The starting design is an antibody Fv set against a TRAM domain-containing protein from Verrucomicrobiota. Structures and binding effects here all come from computational prediction, not measurement.

Target: MQRPKVDDQLTLLTDTGKAEALCAEVLDDPAVEDGIILKVLARGSFERGQQCWIEDEDGSKIGATVKGVEPKQTIDTEVTLSAVLPSE

Starting design: VH: QVQLVQSGAEVKKPGASVKVSCKASGYTFTAFDINWVRQAPGQGLEWMGWIFPSDGDTNYAQKVQGRVTMTADTSTSTAYMDLRSLRSDDTAVYYCARVTLTDDPGNPGFKIVWGQGTTVTVSS VL: DIVMTQTPLSLSVTPGQPASISCKSSQSYVDSDGNTLLYWYLQKPGQPPQLLIYEVSNRDSGVPDRFSGSGSGTDFTLKISRVEAEDVGIYYCMQLYLGIFTFGQGTKVEIK

The two are predicted to dock like this:
């Protein structure tokens, strides 16, 4: 999976199921080798410490950990993810 | 290959502390939780909590809250579980474990990799 | 808080006969496709748990096809179509939910 960009449509696969997600922010994470921090807007139940897959529209997947959960509106939740990009 | 290798058996007296180590390899240690699970003799498995290594964030099971400290050393890819004020009912095998994200075409999944276990015996 | 309840807690089986183990979750989940990440493990003495079934019904690599898992909602079942001597041990169901592992009490399977 290539580095996500703002406004990318993503799917989160977690231990509670699938959730459609909109990429809102992408940052490098210098504490994690090949690491990024993503903020996404998604619907569903999320909790800090969940392990998940992030899937792009092509079906490529990367591993991630839920680091933060902030309700924005009654429908949307901002989910902060620590993720690892594949090596080239 | 994801591997978790734990420290050796411990014998402790009531009131002491124990620190079990779990050395991880085969994945990006800093990006994924390490879980701790224990099993008393003749009993079932009990989740104790997780640690996220890059920032030290933790979530502890209520039963051990206040007596456990989980830490990680990112320079050695090693997680630690420190259990204090030991009681005889803390006698157990202690496992570290990691949820592994596997890439199965059309059916992505979650599996758990376990360490070999560390026996802790608490007796007078 | 989730409680996973296994029945029976002990099972004595004649070799070659079927066995069935029930696992019930105290709560059902509504914010997904109704699927629970439900796992079955076999633990032999002195060993860590060995995965048999992941995500309700998927056999792990190398697990014989005499093992099958099924269920939905709060009710899940592990079946062994023909119990063999190597199947002896303690079977655990486990649910992964919101980053937490919750285990059943275990079912001891013995050959009589």
């Amino acid at each position: 999976m290539q580095r996500p960009k703002v406004d990318d449509q993503l799917t989160l696969l977690t231990d509670t199921g699938k959730a459609e997600a909109l990429c809102a922010e992408v940052l490098d994470d210098p504490a994690v080798e090949d690491g990024i921090i993503l903020k996404v807007l998604a619907r569903g139940s999320f909790e800090r410490g969940q392990q998940c897959w992030i899937e792009d529209e092509d079906g490529s997947k990367i591993g991630a950990t839920v680091k933060g959960v902030e309700p924005k509106q009654t429908i949307d939740t901002e989910v902060t993810l620590s993720a690892v990009l594949p090596s080239e | 290959q994801v591997q978790l290798v734990q420290s050796g058996a411990e014998v402790k007296k009531p009131g002491a502390s124990v620190k079990v180590s779990c050395k991880a390899s085969g994945y990006t240690f800093t990006a994924f939780d390490i879980n701790w699970v224990r099993q008393a003799p003749g009993q079932g498995l009990e989740w104790m909590g997780w640690i996220f290594p890059s920032d030290g964030d933790t979530n502890y099971a209520q039963k051990v809250q206040g007596r456990v400290t989980m830490t990680a050393d990112t320079s050695t890819s090693t997680a630690y579980m420190d259990l204090r004020s030991l009681r005889s009912d803390d006698t157990a095998v202690y496992y570290c474990a990691r949820v592994t994200l596997t890439d199965d075409p059309g059916n992505p999944g979650f599996k758990i990799v376990w360490g070999q276990g560390t026996t802790v015996t608490v007796s007078s | 808080d989730i409680v996973m309840t296994q029945t029976p807690l002990s099972l004595s089986v004649t070799p070659g006969q079927p066995a069935s183990i029930s696992c019930k979750s105290s709560q059902s989940y509504v914010d997904s496709d109704g699927n629970t990440l439900l796992y079955w493990y076999l633990q032999k003495p002195g060993q860590p748990p060995q995965l048999l079934i992941y995500e309700v019904s998927n056999r792990d690599s190398g697990v014989p096809d005499r093992f099958s898992g099924s269920g939905s909602g709060t009710d899940f079942t592990l079946k062994i179509s023909r119990v063999e001597a190597e199947d002896v041990g303690i079977y655990y169901c486990m649910q992964l939910y919101l980053g937490i592992f919750t285990f059943g009490q275990g079912t001891k399977v013995e050959i009589k």

Residues are numbered sequentially along each chain. Binder residues are marked HC (heavy chain) or LC (light chain), and unmarked residues are the target's. HC CDR-H3 lies across the strand bearing Gln51 and Trp53, CDR-H1 meets Thr65 and Val84, and CDR-H2 sets two aspartates against Arg48 and Lys67. The LC loops gather around Asp15 and Thr16. Each step mutates the best design so far, the incumbent, and is compared with it.

How would you rate LC Leu37→Tyr, in CDR-L1, where leucine rests against Asp15? Strongly beneficial, by prediction, and it becomes the incumbent. Tyrosine keeps the same partner. Its broad ring and polar tip may suit a charged loop better than leucine does, though the contacts alone don't explain so large a gain.

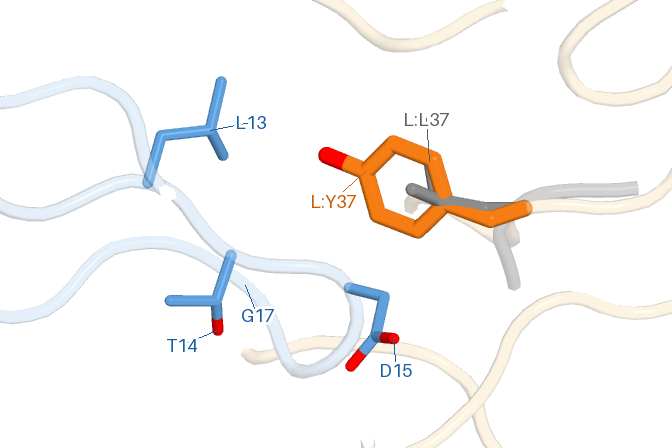
LC Leu37→Tyr near Leu13, Thr14, Asp15 and Gly17, with the old side chain gray, the new one orange and target residues blue. Throughout, dashed lines are the polar contacts of just the one model drawn; only those that persist from model to model count as bonds in the text.

Is HC Thr102→Val + LC Leu98→Tyr neutral for binding? The threonine, in CDR-H3, has a backbone hydrogen bond to Trp53. The leucine, in CDR-L3, has one to Asp15 and touches Thr16 and Glu47. No, the pair is predicted to help, and both mutations are kept. HC Val102 only grazes Trp53, while LC Tyr98 retains leucine's contacts and adds Ser45, Phe46 and Gln50. Bridging two target loops plausibly helps, but neither mutation is tested alone.

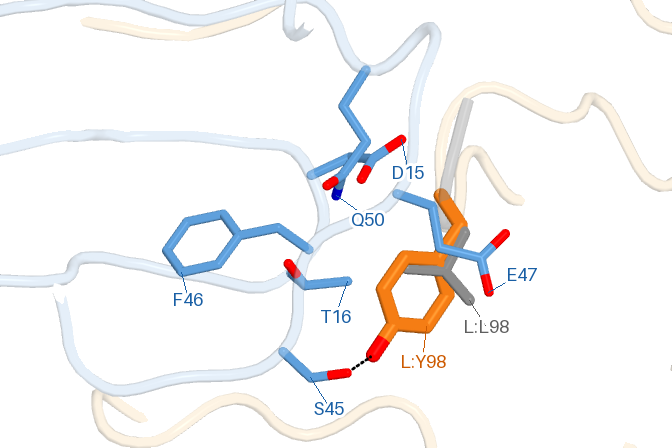
LC Leu98→Tyr with Asp15, Thr16, Ser45, Phe46, Glu47 and Gln50.

Does HC Gly109→Leu reduce affinity, at a CDR-H3 position whose backbone hydrogen-bonds to Trp53? Yes, predicted affinity falls sharply, so glycine stays. Leucine touches Leu13 and Trp53, but the hydrogen bond disappears and neighboring HC Pro108 loses both of those residues. The loop probably needs glycine's smallness or flexibility to sit close.

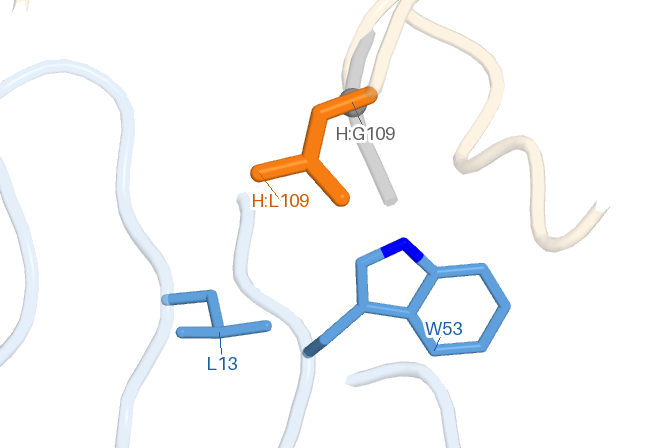
HC Gly109→Leu beside Leu13 and Trp53.

What rating fits LC Tyr37→Phe + LC Tyr97→Gly? The first tyrosine lies against Asp15, and the second, in CDR-L3, touches Thr16 and bonds to Asp15 through its backbone. Harmful, in the model, and the incumbent stands. LC Phe37 adds Leu13, but LC Gly97 scarcely reaches either former partner. The cost could lie in the missing hydroxyl, a looser CDR-L3, or both.

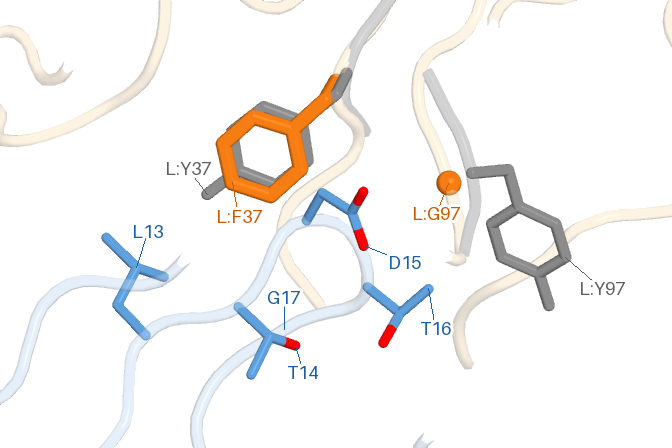
LC Tyr37→Phe + LC Tyr97→Gly along the target segment from Leu13 to Gly17.

Is HC Phe52→Tyr a neutral change, where the CDR-H2 ring lies over Thr65 and Lys67? No, it is computed to be highly detrimental and is dropped. Tyrosine keeps both contacts and even hydrogen-bonds to Ser82, while HC Asp103 loses its contact with Lys61. The hydroxyl may nudge the binder out of position, but the contacts give no clear explanation.

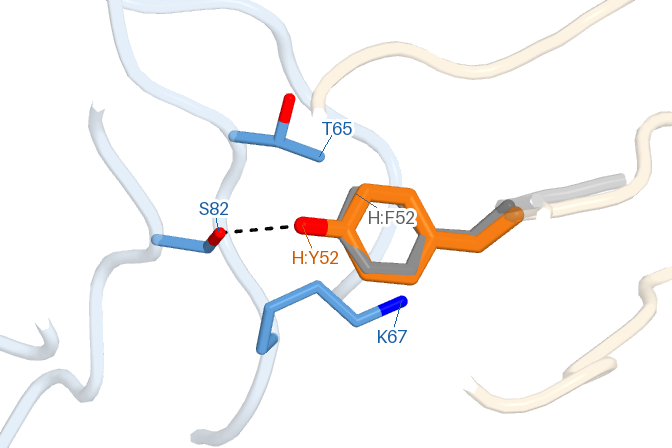
HC Phe52→Tyr with Thr65, Lys67 and Ser82.

Does LC Leu96→Phe + LC Tyr97→Met weaken binding? In CDR-L3, the leucine touches Asp15, and the tyrosine holds Asp15 and Thr16. Yes, the model expects much weaker binding, and neither is kept. LC Phe96 reaches Gln51, and LC Met97 retains only Thr16. Although LC Asp33 gains a salt bridge with Lys18, HC Phe32 loses Ala64 and Val84, suggesting that extra bulk in the middle lifts a far edge.

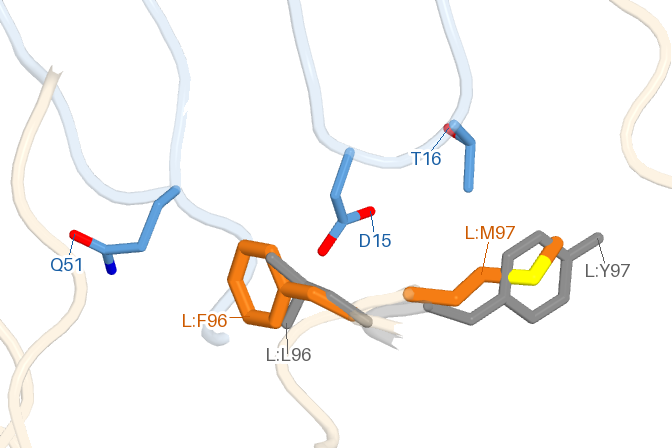
LC Leu96→Phe + LC Tyr97→Met with Asp15, Thr16 and Gln51.

How does HC Asn59→Tyr + LC Asp33→Val rate? The CDR-H2 asparagine just brushes Arg48, and the CDR-L1 aspartate has no consistent partner. Very harmful, by prediction, so the incumbent remains. HC Tyr59 finds no lasting contact, LC Val33 only skims Lys18, and HC Asp57 lies less closely against Arg48. Even peripheral residues may matter, perhaps by supporting neighbors or supplying negative charge near a lysine.

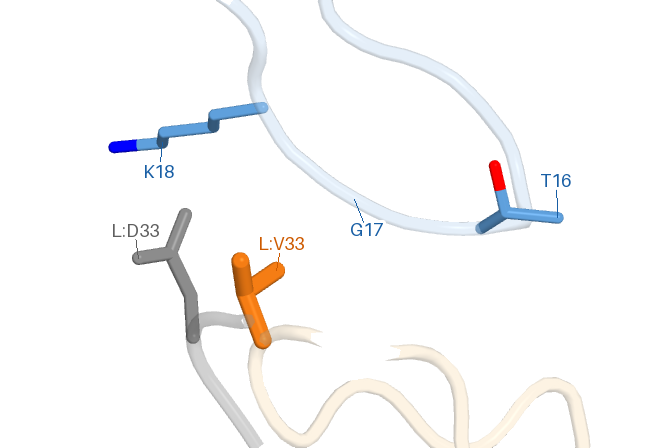
LC Asp33→Val near Thr16, Gly17 and Lys18.

Is HC Asp57→Gln + HC Val102→Thr neutral? The aspartate forms salt bridges with Arg48 and Lys67, while the valine, at the edge of Trp53, reverts to its original identity. No, predicted binding is far worse, and the pair is discarded. The model cannot place this variant reliably. Since HC Thr102 was compatible with earlier poses, the lost charge is the likelier cause.

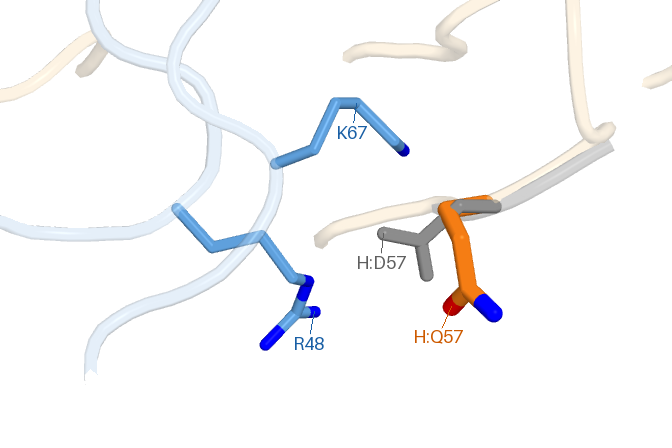
HC Asp57→Gln near Arg48 and Lys67, with the variant laid onto the earlier design's pose.

Does LC Tyr37→Phe + LC Leu96→Ser lower affinity, given that both original residues flank Asp15? Yes, the expected drop is steep, and both are rejected. No dependable binding geometry emerges. LC Phe37 did less damage with a different partner mutation, which hints that shrinking LC Leu96 removes important support.

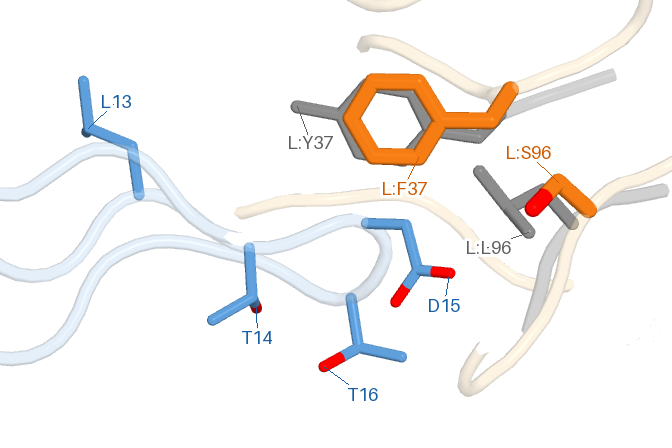
LC Tyr37→Phe + LC Leu96→Ser near Leu13, Thr14, Asp15 and Thr16.

How would you judge HC Asp33→Gln + HC Val99→Gln? The CDR-H1 aspartate hydrogen-bonds to Gln51, and the CDR-H3 valine leans on it. Strongly harmful, the model predicts, and nothing carries forward. Both glutamines still engage Gln51, and HC Gln33 adds a hydrogen bond to the Gly49 backbone, but HC Asp103 loses Lys61. Two longer polar side chains may crowd this spot.

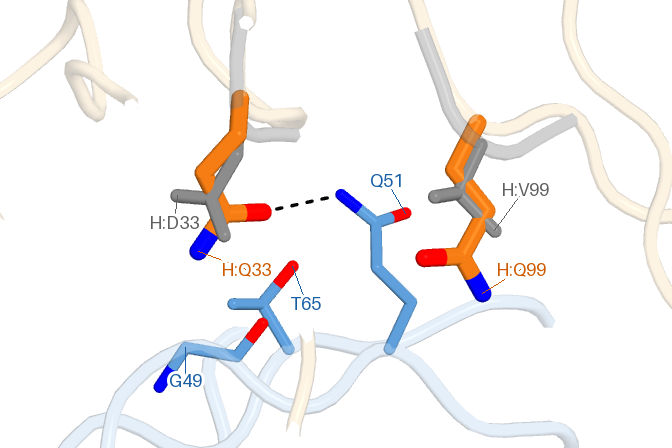
HC Asp33→Gln + HC Val99→Gln with Gly49, Gln51 and Thr65.

Is HC Asp33→Thr + LC Tyr97→Arg neutral, replacing that same partner of Gln51 and the ring beside Asp15 and Thr16? No, it is predicted to be beneficial and becomes the incumbent. HC Thr33 preserves the Gln51 hydrogen bond and adds Gly49, while LC Arg97 touches only Thr16. Elsewhere, HC Phe32 gains Gln51, HC Phe52 gains Ser82, and LC Ser32 bonds to the Lys18 backbone, although HC Asp57 gives up its salt bridge with Lys67. Compact threonine may let the surfaces settle together, but the credit cannot be divided.

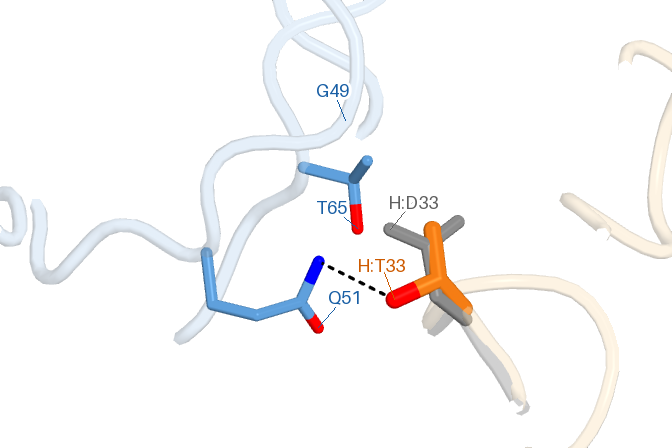
HC Asp33→Thr with Gly49, Gln51 and Thr65.

Does HC Leu101→Ile + HC Phe110→Val reduce affinity? In CDR-H3, the leucine meets Trp53 and Gly63, and the phenylalanine spans Leu13, Thr14, Gln51, Cys52 and Trp53. Yes, by a wide predicted margin, so both originals stay. HC Ile101 keeps its partners, but HC Val110 holds only Trp53. Valine is probably too small to cover the patch beneath the ring.

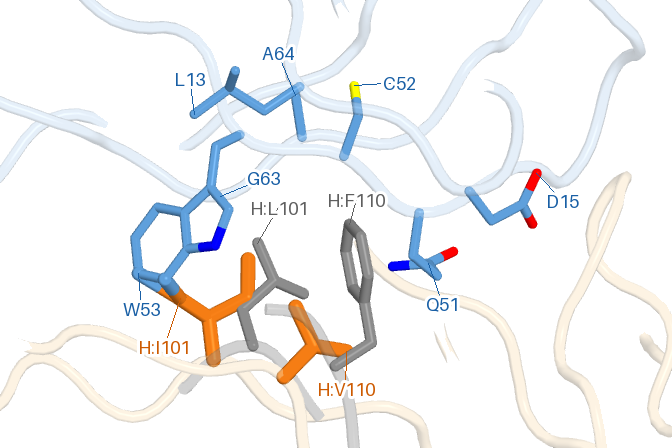
HC Leu101→Ile + HC Phe110→Val among Leu13, Asp15, Gln51, Cys52, Trp53, Gly63 and Ala64.

Where does HC Val99→Tyr rate, in place of the valine against Gln51? Harmful, as modelled, and it is not adopted. Tyrosine keeps Gln51 and hydrogen-bonds to Asp15, but HC Phe110 loses Leu13. The new bond apparently fails to repay the disturbance caused by a bulkier residue.

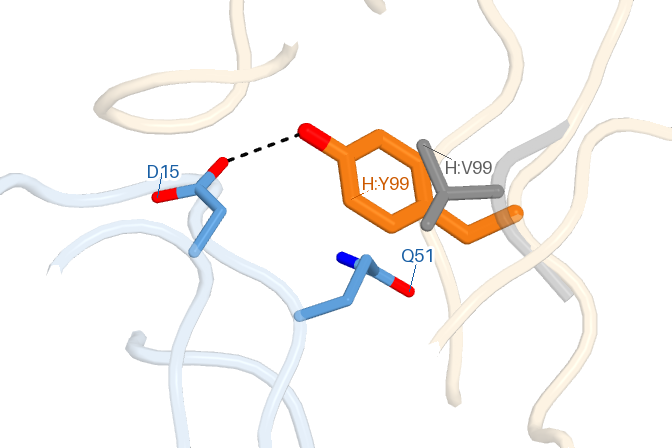
HC Val99→Tyr with Asp15 and Gln51.

Is LC Arg97→His, beside Thr16, a neutral change? Yes, predicted binding is about the same, and the incumbent keeps arginine. Histidine makes only glancing contact with Asp15 and Thr16, while LC Tyr98 picks up Gln50. Arginine's length and full charge therefore seem dispensable.

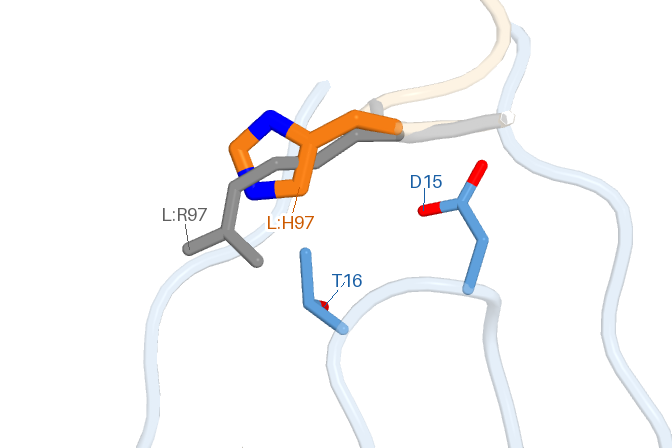
LC Arg97→His with Asp15 and Thr16.

Does HC Val99→Ser + LC Leu96→Phe weaken binding, where the originals touch Gln51 and Asp15 respectively? Yes, the computed loss is large, and the pair is set aside. HC Ser99 hardly reaches Gln51, while LC Phe96 extends to it. LC Tyr37 gains Thr14, but HC Phe32 loses Val84 and HC Phe110 loses Leu13. Moving bulk between the chains seems to unsettle the fit.

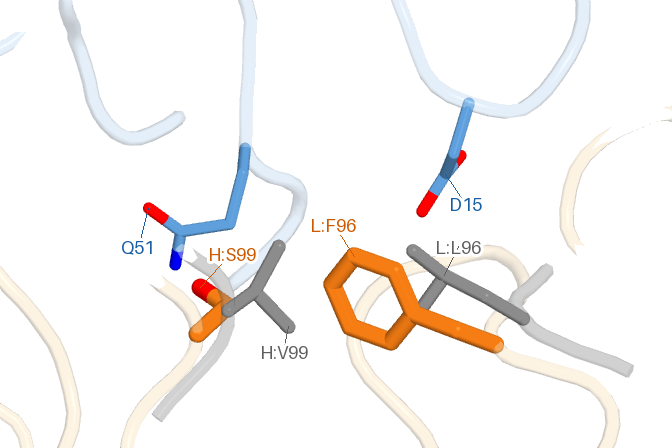
HC Val99→Ser + LC Leu96→Phe with Asp15 and Gln51.

How would you rate HC Thr33→Leu + HC Asp55→Phe? The threonine touches Gly49 and bonds to Gln51, and the CDR-H2 aspartate pairs with Lys67. Severely harmful, by prediction, leaving the incumbent in place. HC Leu33 touches Gly49 and Thr65, and HC Phe55 lies along Lys67, but both polar interactions vanish, and HC Phe32 loses Gln51, Ala64 and Val84. Hydrophobic bulk appears a poor substitute at these polar sites.

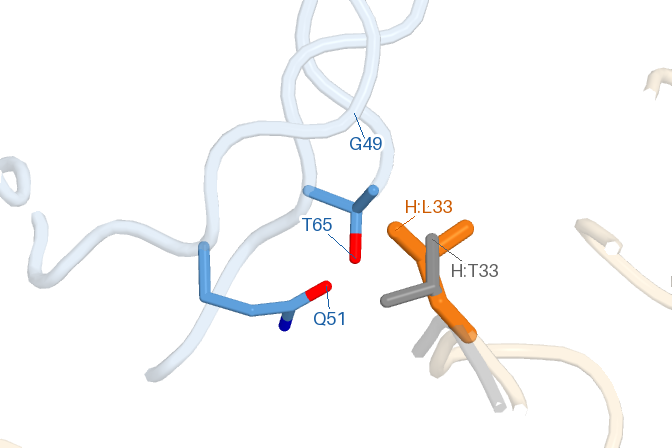
HC Thr33→Leu with Gly49, Gln51 and Thr65.

The best design overall carries HC Asp33→Thr + HC Thr102→Val + LC Leu37→Tyr + LC Tyr97→Arg + LC Leu98→Tyr. Its interface is modelled with confidence, and it is predicted to bind far better than the starting design.

Final design: VH: QVQLVQSGAEVKKPGASVKVSCKASGYTFTAFTINWVRQAPGQGLEWMGWIFPSDGDTNYAQKVQGRVTMTADTSTSTAYMDLRSLRSDDTAVYYCARVTLVDDPGNPGFKIVWGQGTTVTVSS VL: DIVMTQTPLSLSVTPGQPASISCKSSQSYVDSDGNTYLYWYLQKPGQPPQLLIYEVSNRDSGVPDRFSGSGSGTDFTLKISRVEAEDVGIYYCMQLRYGIFTFGQGTKVEIK

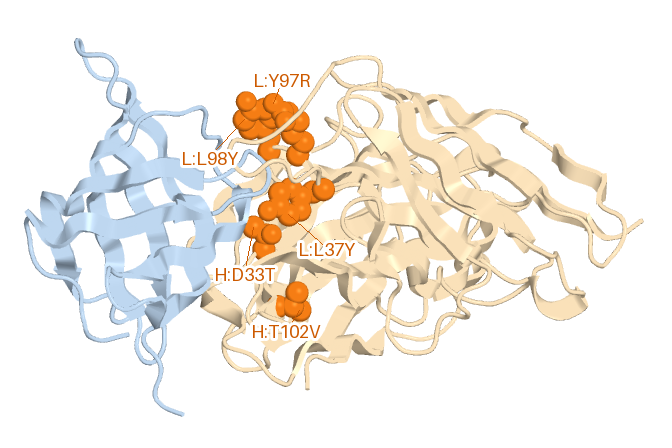
The final complex, with the target pale blue, the binder pale orange and side chains that differ from the start as orange spheres.

For this target, the predictions favor a close-fitting CDR-H3 over Trp53, with a large aromatic at HC Phe110 and no side chain at HC Gly109. Around Gln51, they favor compact residues: a hydrogen-bonding HC Thr33 and a nonpolar HC Val99. Arg48 and Lys67 appear to want the negative charges of HC Asp57 and HC Asp55, with an unsubstituted ring at HC Phe52. The Asp15 loop is best served by LC Tyr37, a midsized LC Leu96, and LC Tyr98 reaching across to Ser45 through Glu47, while LC position 97 accepts arginine or histidine. Preferences drawn from paired mutations are the less certain ones. The predictions disfavor removing those acidic side chains, shrinking the central hydrophobic ones, and adding bulk or a hydrogen bond at the expense of neighboring contacts.